Q: What chemical problem does this site on proteasome assembly chaperone 3 from Triparma pose for a nanobody?

A: It is a mostly helical surface where arginines and lysine mingle with acidic and nonpolar side chains, so a binder must accommodate both charges and greasy patches. All complexes here are modelled, and every outcome is a prediction rather than a measurement.

Q: The target sequence is MLPPFSTSTLSISDAAYDAAIPISITVHLFPDRTLITISQLPAFGTILVSSITHSASSNKSTYNVTVLLGRRDDDILSVYCRQIIEKVSTFDDSVKSGKPIMFMIGLKEEGKRRGAFVEISNEVLRLYHGLKRD

The starting nanobody, our first template, is QVQLQESGGGLVQPGGSLRLSCAASGSLSSGYTSGWYRQPPGKQREWVATIFSYGDTYYADSVKGRFAISRDNAKNTVYLQMNDLKPEDTAVYYCNADDEYKDSWGQGTQVTVSS

The predicted pose of the binder on its target:
């Protein structure tokens, strides 16, 4: 059985964004991780891994984000990955239980702006929801 | 619908401190994410800090070690403590709340750092 996979090409409506280079988004559901790619460049500049650790004793979740490769001053991507995994955990119990999400990101600076990333995040979640639907 | 009101801005000398507040009213889930952005004169709005519902925080490199974001969930209020202020911190500061895929923004509060 092939792992579930979905892809989309997104044109950003944010007025500051250059729509000549659309953003390619993929979501792959592997048994041991989810892979999300977000790319408008031919190479990925940043690779991050995020996961959730839940402590039953404290009834708290810890969100882990680790930059595996990329620019040392791109902490905003860590925020965005942290937001995405939290939202995914509301409908993917395996992620809520600790299955990691790996992000591979190749964005220009304008694609990192809040308005543009809200559109990217919503498209990632739309693709992911489609794969989890019964 | 969420409404956000910033306060605490003003004029301060370099090296000084200010504390910004962002009070939220309206319907908020317990899991909302909040943050501060700023718009320096003649520049685009830039990210400053974010706090998630579980209290984990993230900062832009330019403010790490000087600014601290915190929240008081009982008051639905988010704070930005700004220490060791520099002229480069001069901007209109906006708070943001992201609740169940919806962004809300405040009207902004001016911070001016000048000798």
């Amino acid at each position: 059985m092939l792992p579930p996979f979905s892809t989309s090409t997104l044109s950003i409506s944010d007025a500051a964004y250059d729509a000549a280079i659309p953003i390619s988004i993929t979501v792959h559901l592997f048994p041991d991780r989810t892979l999300i790619t977000i790319s408008q460049l031919p190479a990925f500049g940043t690779i991050l891994v995020s996961s959730i650790t839940h402590s039953a004793s404290s009834n708290k979740s810890t969100y882990n984000v680790t930059v595996l490769l990329g620019r040392r001053d791109d902490d905003i991507l860590s925020v965005y990955c942290r937001q995405i995994i939290e939202k995914v955990s509301t409908f993917d119990d395996s992620v809520k239980s600790g299955k990691p999400i790996m992000f591979m990101i190749g964005l220009k600076e304008e694609g990192k702006r809040r308005g543009a990333f809200v559109e990217i995040s919503n498209e990632v979640l739309r693709l992911y929801h489609g794969l989890k639907r019964d | 619908q969420v409404q956000l009101q910033e306060s605490g801005g003003g004029l301060v000398q370099p090296g000084g401190s200010l504390r910004l507040s962002c009070a939220a009213s309206g319907s908020l889930s317990s899991g909302y994410t909040s943050g501060w952005y700023r718009q320096p004169p003649g520049k685009q709005r830039e990210w400053v800090a974010t706090i998630f519902s579980y209290g984990d925080t993230y900062y832009a490199d330019s403010v790490k070690g000087r600014f601290a974001i915190s929240r008081d969930n009982a008051k639905n209020t988010v704070y930005l403590q700004m220490n060791d202020l520099k002229p480069e911190d001069t901007a209109v500061y906006y708070c943001n709340a992201d609740d169940e895929y919806k962004d809300s923004w405040g009207q902004g509060t001016q911070v001016t750092v000048s000798s």

Numbering runs sequentially along each chain, with no antibody scheme. Would D98->E, in the binder's CDR3, be expected to raise or lower binding?

A: Raise it, most likely. D98 hydrogen-bonds to target Q83 and forms salt bridges with K87 and R114. The longer glutamate keeps only the K87 bridge, so the contacts don't explain the gain. This mutant becomes the template.

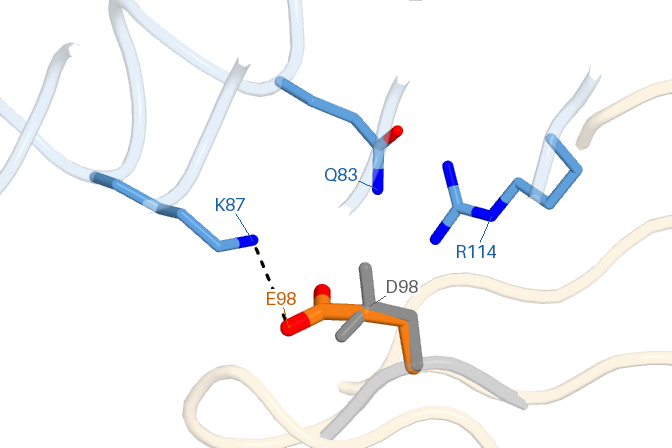
D98->E beside target Q83, K87 and R114, with the old side chain gray, the new one orange and the target's residues blue. Throughout, dashed lines are the polar contacts of just the one model drawn; the text goes by what most predictions agree on, which may be fewer bonds.

Q: Do S53->G and D56->A in CDR2, together with E98->Q, hurt or help?

A: They hurt predicted binding badly, and the complex cannot be modelled with confidence. In the template, S53 grazes target E86, while D56 and E98 pair with R82 and K87. Neutralizing those acids is a plausible cause, though no edit is isolated.

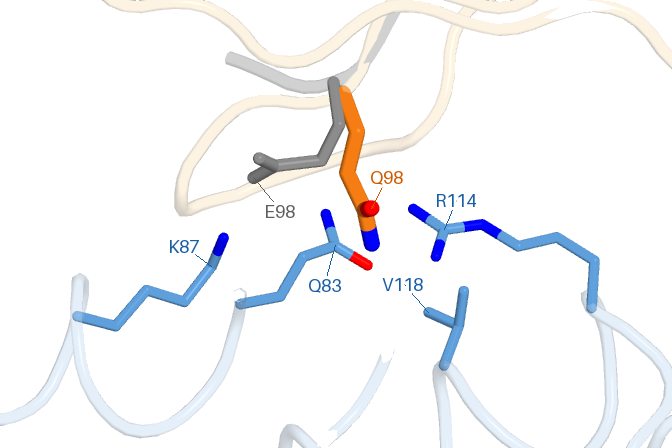
E98->Q laid onto the earlier pose, near target Q83, K87, R114 and V118.

Q: What does Y59->V, in CDR2, do to affinity?

A: It lowers predicted affinity. Y59 only brushes target D75, and valine makes no lasting contact. Binder S53 gains a hydrogen bond to E86, but W47 and K64 lose hold of D75, and Y58 of S78. The tyrosine may help position its neighbors.

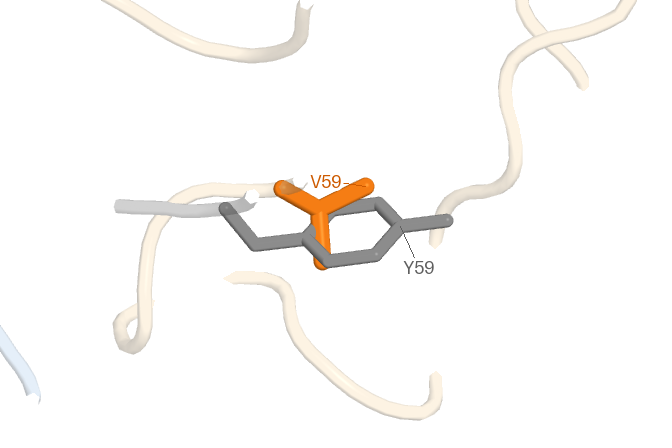
Y59->V, with no target residue near enough to draw.

Q: Estimate whether Y54->D, in CDR2, improves, impairs or maintains binding.

A: It likely improves it. Tyrosine lies against target K60, S61 and Y63, whereas aspartate joins binder D56 in pairing with R82. That charge match seems to outweigh the lost packing, including binder Y58's against R82. The edit enters the template.

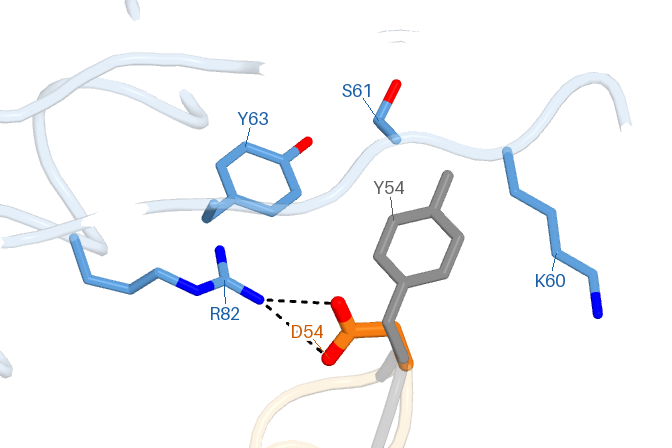
Y54->D with target K60, S61, Y63 and R82.

Q: True or false: with Y101->N, in CDR3, the binder falls short of the template.

A: False; it is predicted to bind about as well. Y101 rests on target K87 and L125, its backbone hydrogen-bonding to N122. Asparagine keeps only K87 but adds a hydrogen bond there, perhaps an even trade. The template keeps tyrosine.

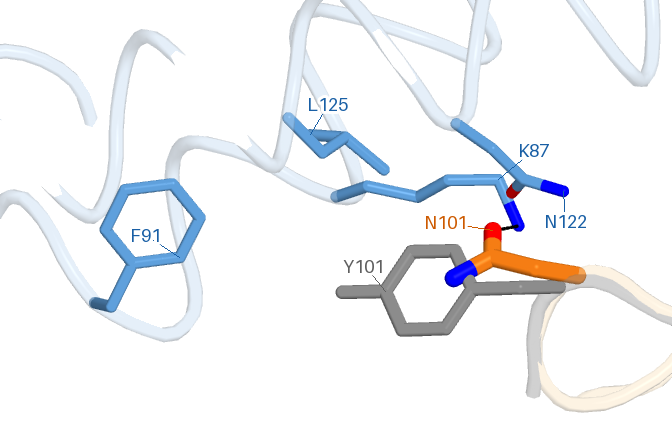
Y101->N among target K87, F91, N122 and L125.

Q: Would F52->W, in CDR2, be expected to strengthen or weaken binding?

A: Weaken it, most likely. F52 sits against target V79, R82 and Q83. Tryptophan keeps these and reaches E86 too, so touching more is no guarantee of fit. The larger ring may suit the space less well.

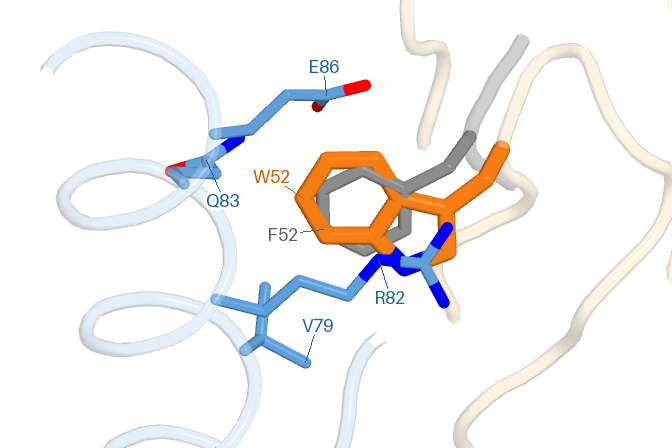
F52->W against target V79, R82, Q83 and E86.

Q: Say whether G31->N in CDR1, combined with F52->W and Y59->V, hurts or helps.

A: The combination hurts in the model. W52 meets the same target residues as phenylalanine, V59 loses the light touch on D75, and position 31 has no stable contact either way. F52->W and Y59->V each set the prediction back alone, so G31->N need not be to blame.

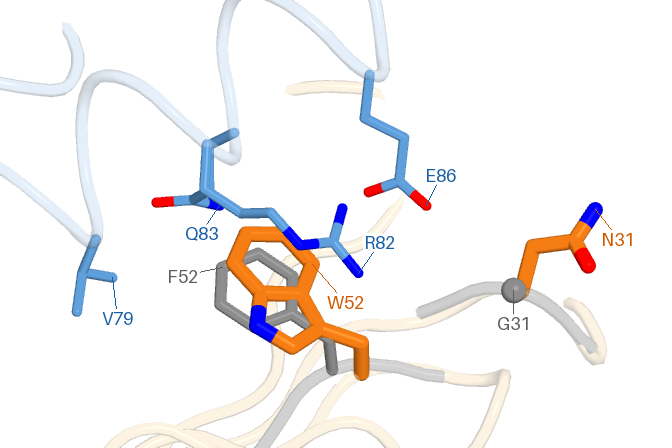
F52->W and G31->N, with target V79, R82, Q83 and E86.

Q: What does Y101->F do to affinity?

A: Nothing meaningful; computed affinity holds steady. Phenylalanine retains target K87 and L125 and adds Q83, I84 and S121, while the backbone bond to N122 disappears. Tyrosine's hydroxyl appears dispensable, but the template stays as it is.

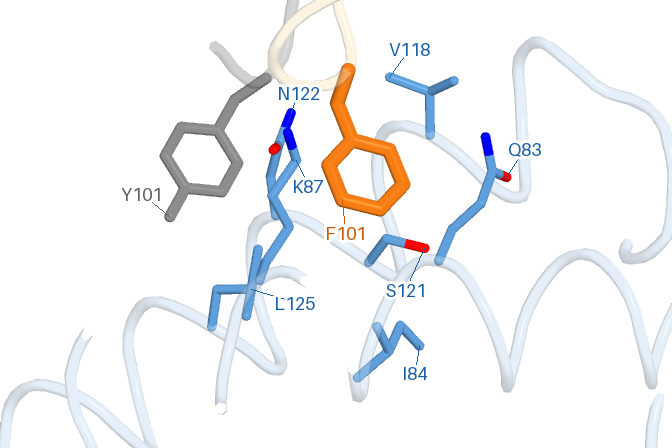
Y101->F near target Q83, I84, K87, S121, N122 and L125.

Q: Is E98->R likely to improve, impair or maintain binding?

A: It likely impairs it severely, leaving no reliable docking arrangement. The acid that pairs with target K87 becomes a positive charge, which K87 and nearby R114 would presumably repel.

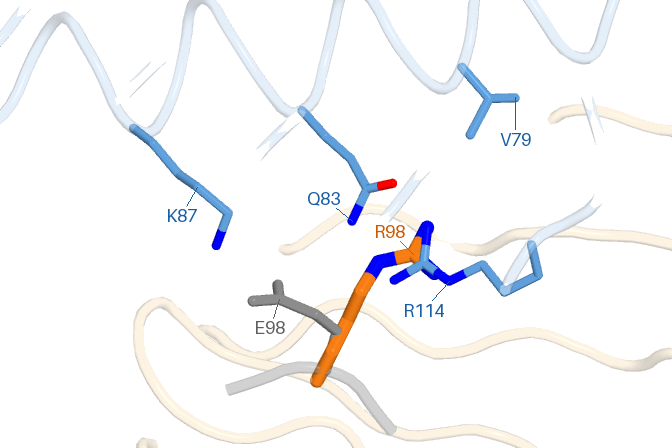
E98->R overlaid on the earlier pose, with target V79, Q83, K87 and R114.

Q: True or false: D103->S, in CDR3, leaves the binder behind the template.

A: True; predicted binding is far weaker. D103 forms a salt bridge with target R114, and serine makes no steady contact. Binder E98 takes up R114 and Q83, but Y101 comes away from K87 and L125. The aspartate may anchor the whole loop.

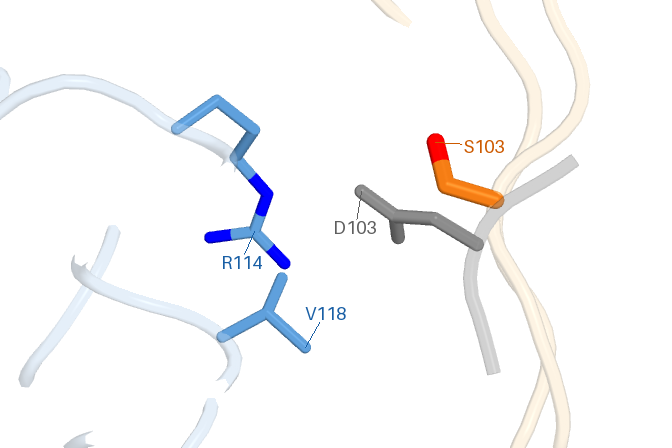
D103->S beside target R114 and V118.

Q: Would D103->N be expected to raise or lower binding?

A: Lower it sharply, most likely. Asparagine hardly reaches target R114, and binder E98 and Y101 shift as they do with serine. Since asparagine is nearly aspartate's shape, the missing charge is the probable cause.

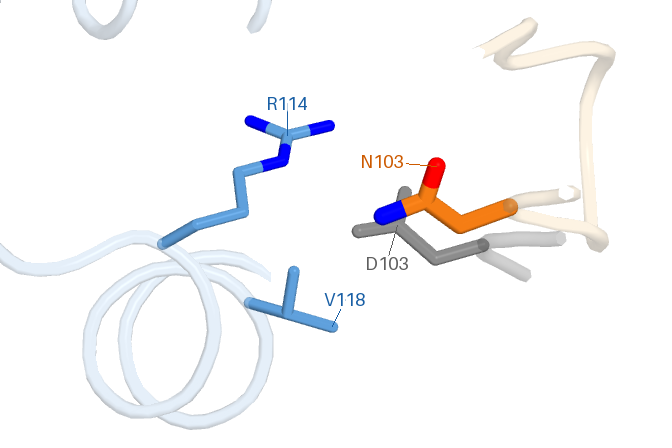
D103->N beside target R114 and V118.

Q: Do D54->I, D56->S and Y101->A together hurt or help?

A: They hurt greatly in the prediction, and no trustworthy pose emerges. The edits remove both acids facing target R82, along with the ring resting on K87 and L125. The cost cannot be divided among them.

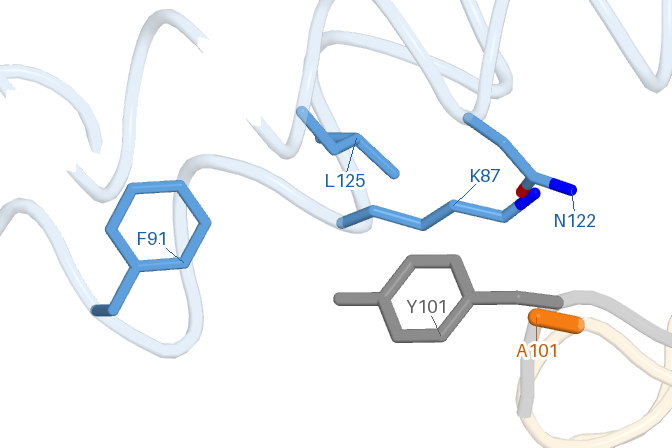
Y101->A with target K87, F91, N122 and L125.

Q: What does F52->Y do to affinity?

A: It lowers modelled affinity steeply. Tyrosine still lies against target R82 and Q83, but trades packing on V79 for a hydrogen bond to its backbone. Making room for the hydroxyl may disturb a close nonpolar fit.

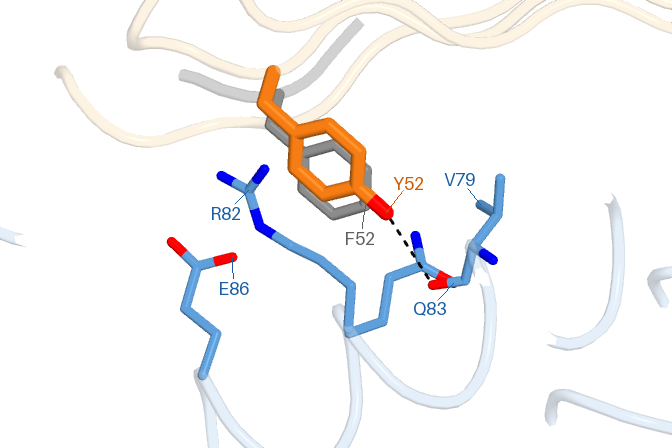
F52->Y next to target V79, R82, Q83 and E86.

Q: Estimate whether F52->E improves, impairs or maintains binding.

A: It likely impairs it, though less than tyrosine does. Glutamate hydrogen-bonds to target Q83 and stays against R82, but leaves V79 and brings its charge close to E86. New hydrogen bonds from binder S53 and Y58 apparently cannot make up for that.

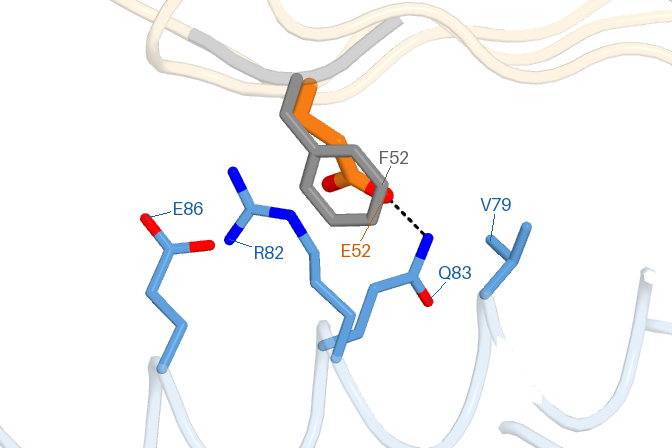
F52->E next to target V79, R82, Q83 and E86.

Q: True or false: with E98->Q, Y101->Q and D103->Q, the binder no longer matches the template.

A: True; it is expected to bind far less well. Q98 hydrogen-bonds to target Q83, Q101 keeps just the backbone bond to N122, and Q103 leans on V118. The salt bridges to K87 and R114 are gone. This fits the other substitutions at 103, though all three edits may contribute.

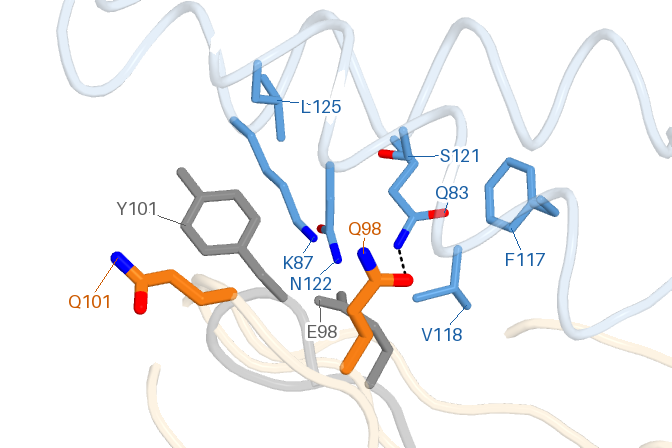
Y101->Q and E98->Q near target Q83, K87, V118, N122 and L125.

Q: Would G31->N and Y59->I, with E100->P in CDR3, be expected to raise or lower binding?

A: Raise it, most likely. N31 stays clear of the target, and I59 skims D75 as tyrosine does. E100 has no lasting contact, but proline settles against Q83 and K87. Binder E98 exchanges its K87 bridge for a hydrogen bond to Q83 and packing on R114, and D99's backbone bonds to R114. Proline may stiffen the loop in a useful shape, but no edit can be credited alone. All three join the template.

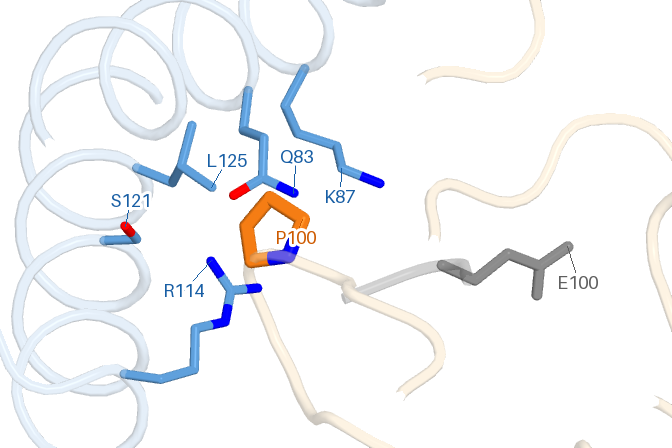
E100->P, with the old binder laid onto the new pose, near target Q83, K87, R114, S121 and L125.

Q: Say whether D99->R, in CDR3, hurts or helps.

A: It hurts predicted binding heavily. The backbone bond to target R114 vanishes, binder P100 leaves K87, and E98 returns from Q83 and R114 to K87. A positive charge near this basic patch may push the loop out of shape.

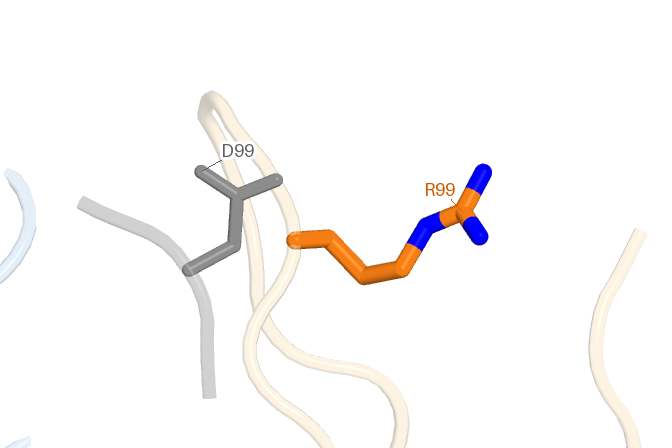
D99->R, with the old binder laid onto the new pose and no target residue close enough to show.

Q: What do T50->V in CDR2, D99->N and P100->G do to affinity?

A: They lower computed affinity greatly. V50 touches target V79 just as threonine does. N99 loses the backbone bond to R114, and glycine replaces proline's packing with a backbone bond to K87, while binder E98 moves from R114 to K87. A looser, less acidic loop could be responsible, but the edits are not separated.

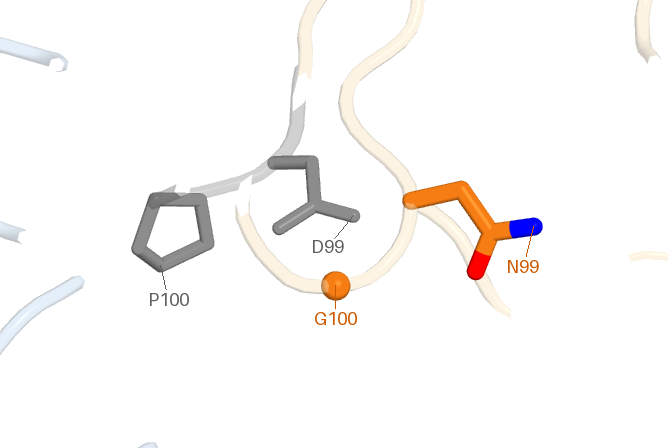
P100->G and D99->N, with the old binder laid onto the new pose and no target residue within drawing range.

Q: Which design is best overall?

A: The template carrying G31->N, Y54->D, Y59->I, D98->E and E100->P. It is predicted to bind far better than the start, with a confidently modelled interface.

Its sequence is QVQLQESGGGLVQPGGSLRLSCAASGSLSSNYTSGWYRQPPGKQREWVATIFSDGDTYIADSVKGRFAISRDNAKNTVYLQMNDLKPEDTAVYYCNAEDPYKDSWGQGTQVTVSS

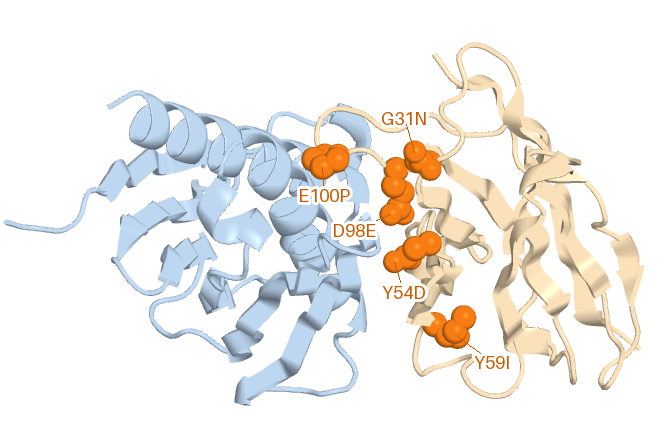
The final complex, with the target pale blue, the binder pale orange and side chains that differ from the start as orange spheres.

Q: What does this target want from a binder?

A: The predictions favor acids facing its basic residues: binder D54 and D56 at target R82, and D103 at R114. They also favor keeping E98 and D99 acidic, though in the final model these hold Q83 and R114 through hydrogen bonds and packing. Binder P100 and Y101 cover K87, and position 101 tolerates phenylalanine or asparagine.

Target V79 is covered by binder W47, T50, F52 and Y58, with phenylalanine preferred at 52 over every replacement tried. From the framework, Y37 and W105 flank target R114, and K64 pairs with D75.

The predictions argue against arginine at binder 98 or 99, a neutral residue at 103, valine at 59, and a larger or more polar side chain at 52.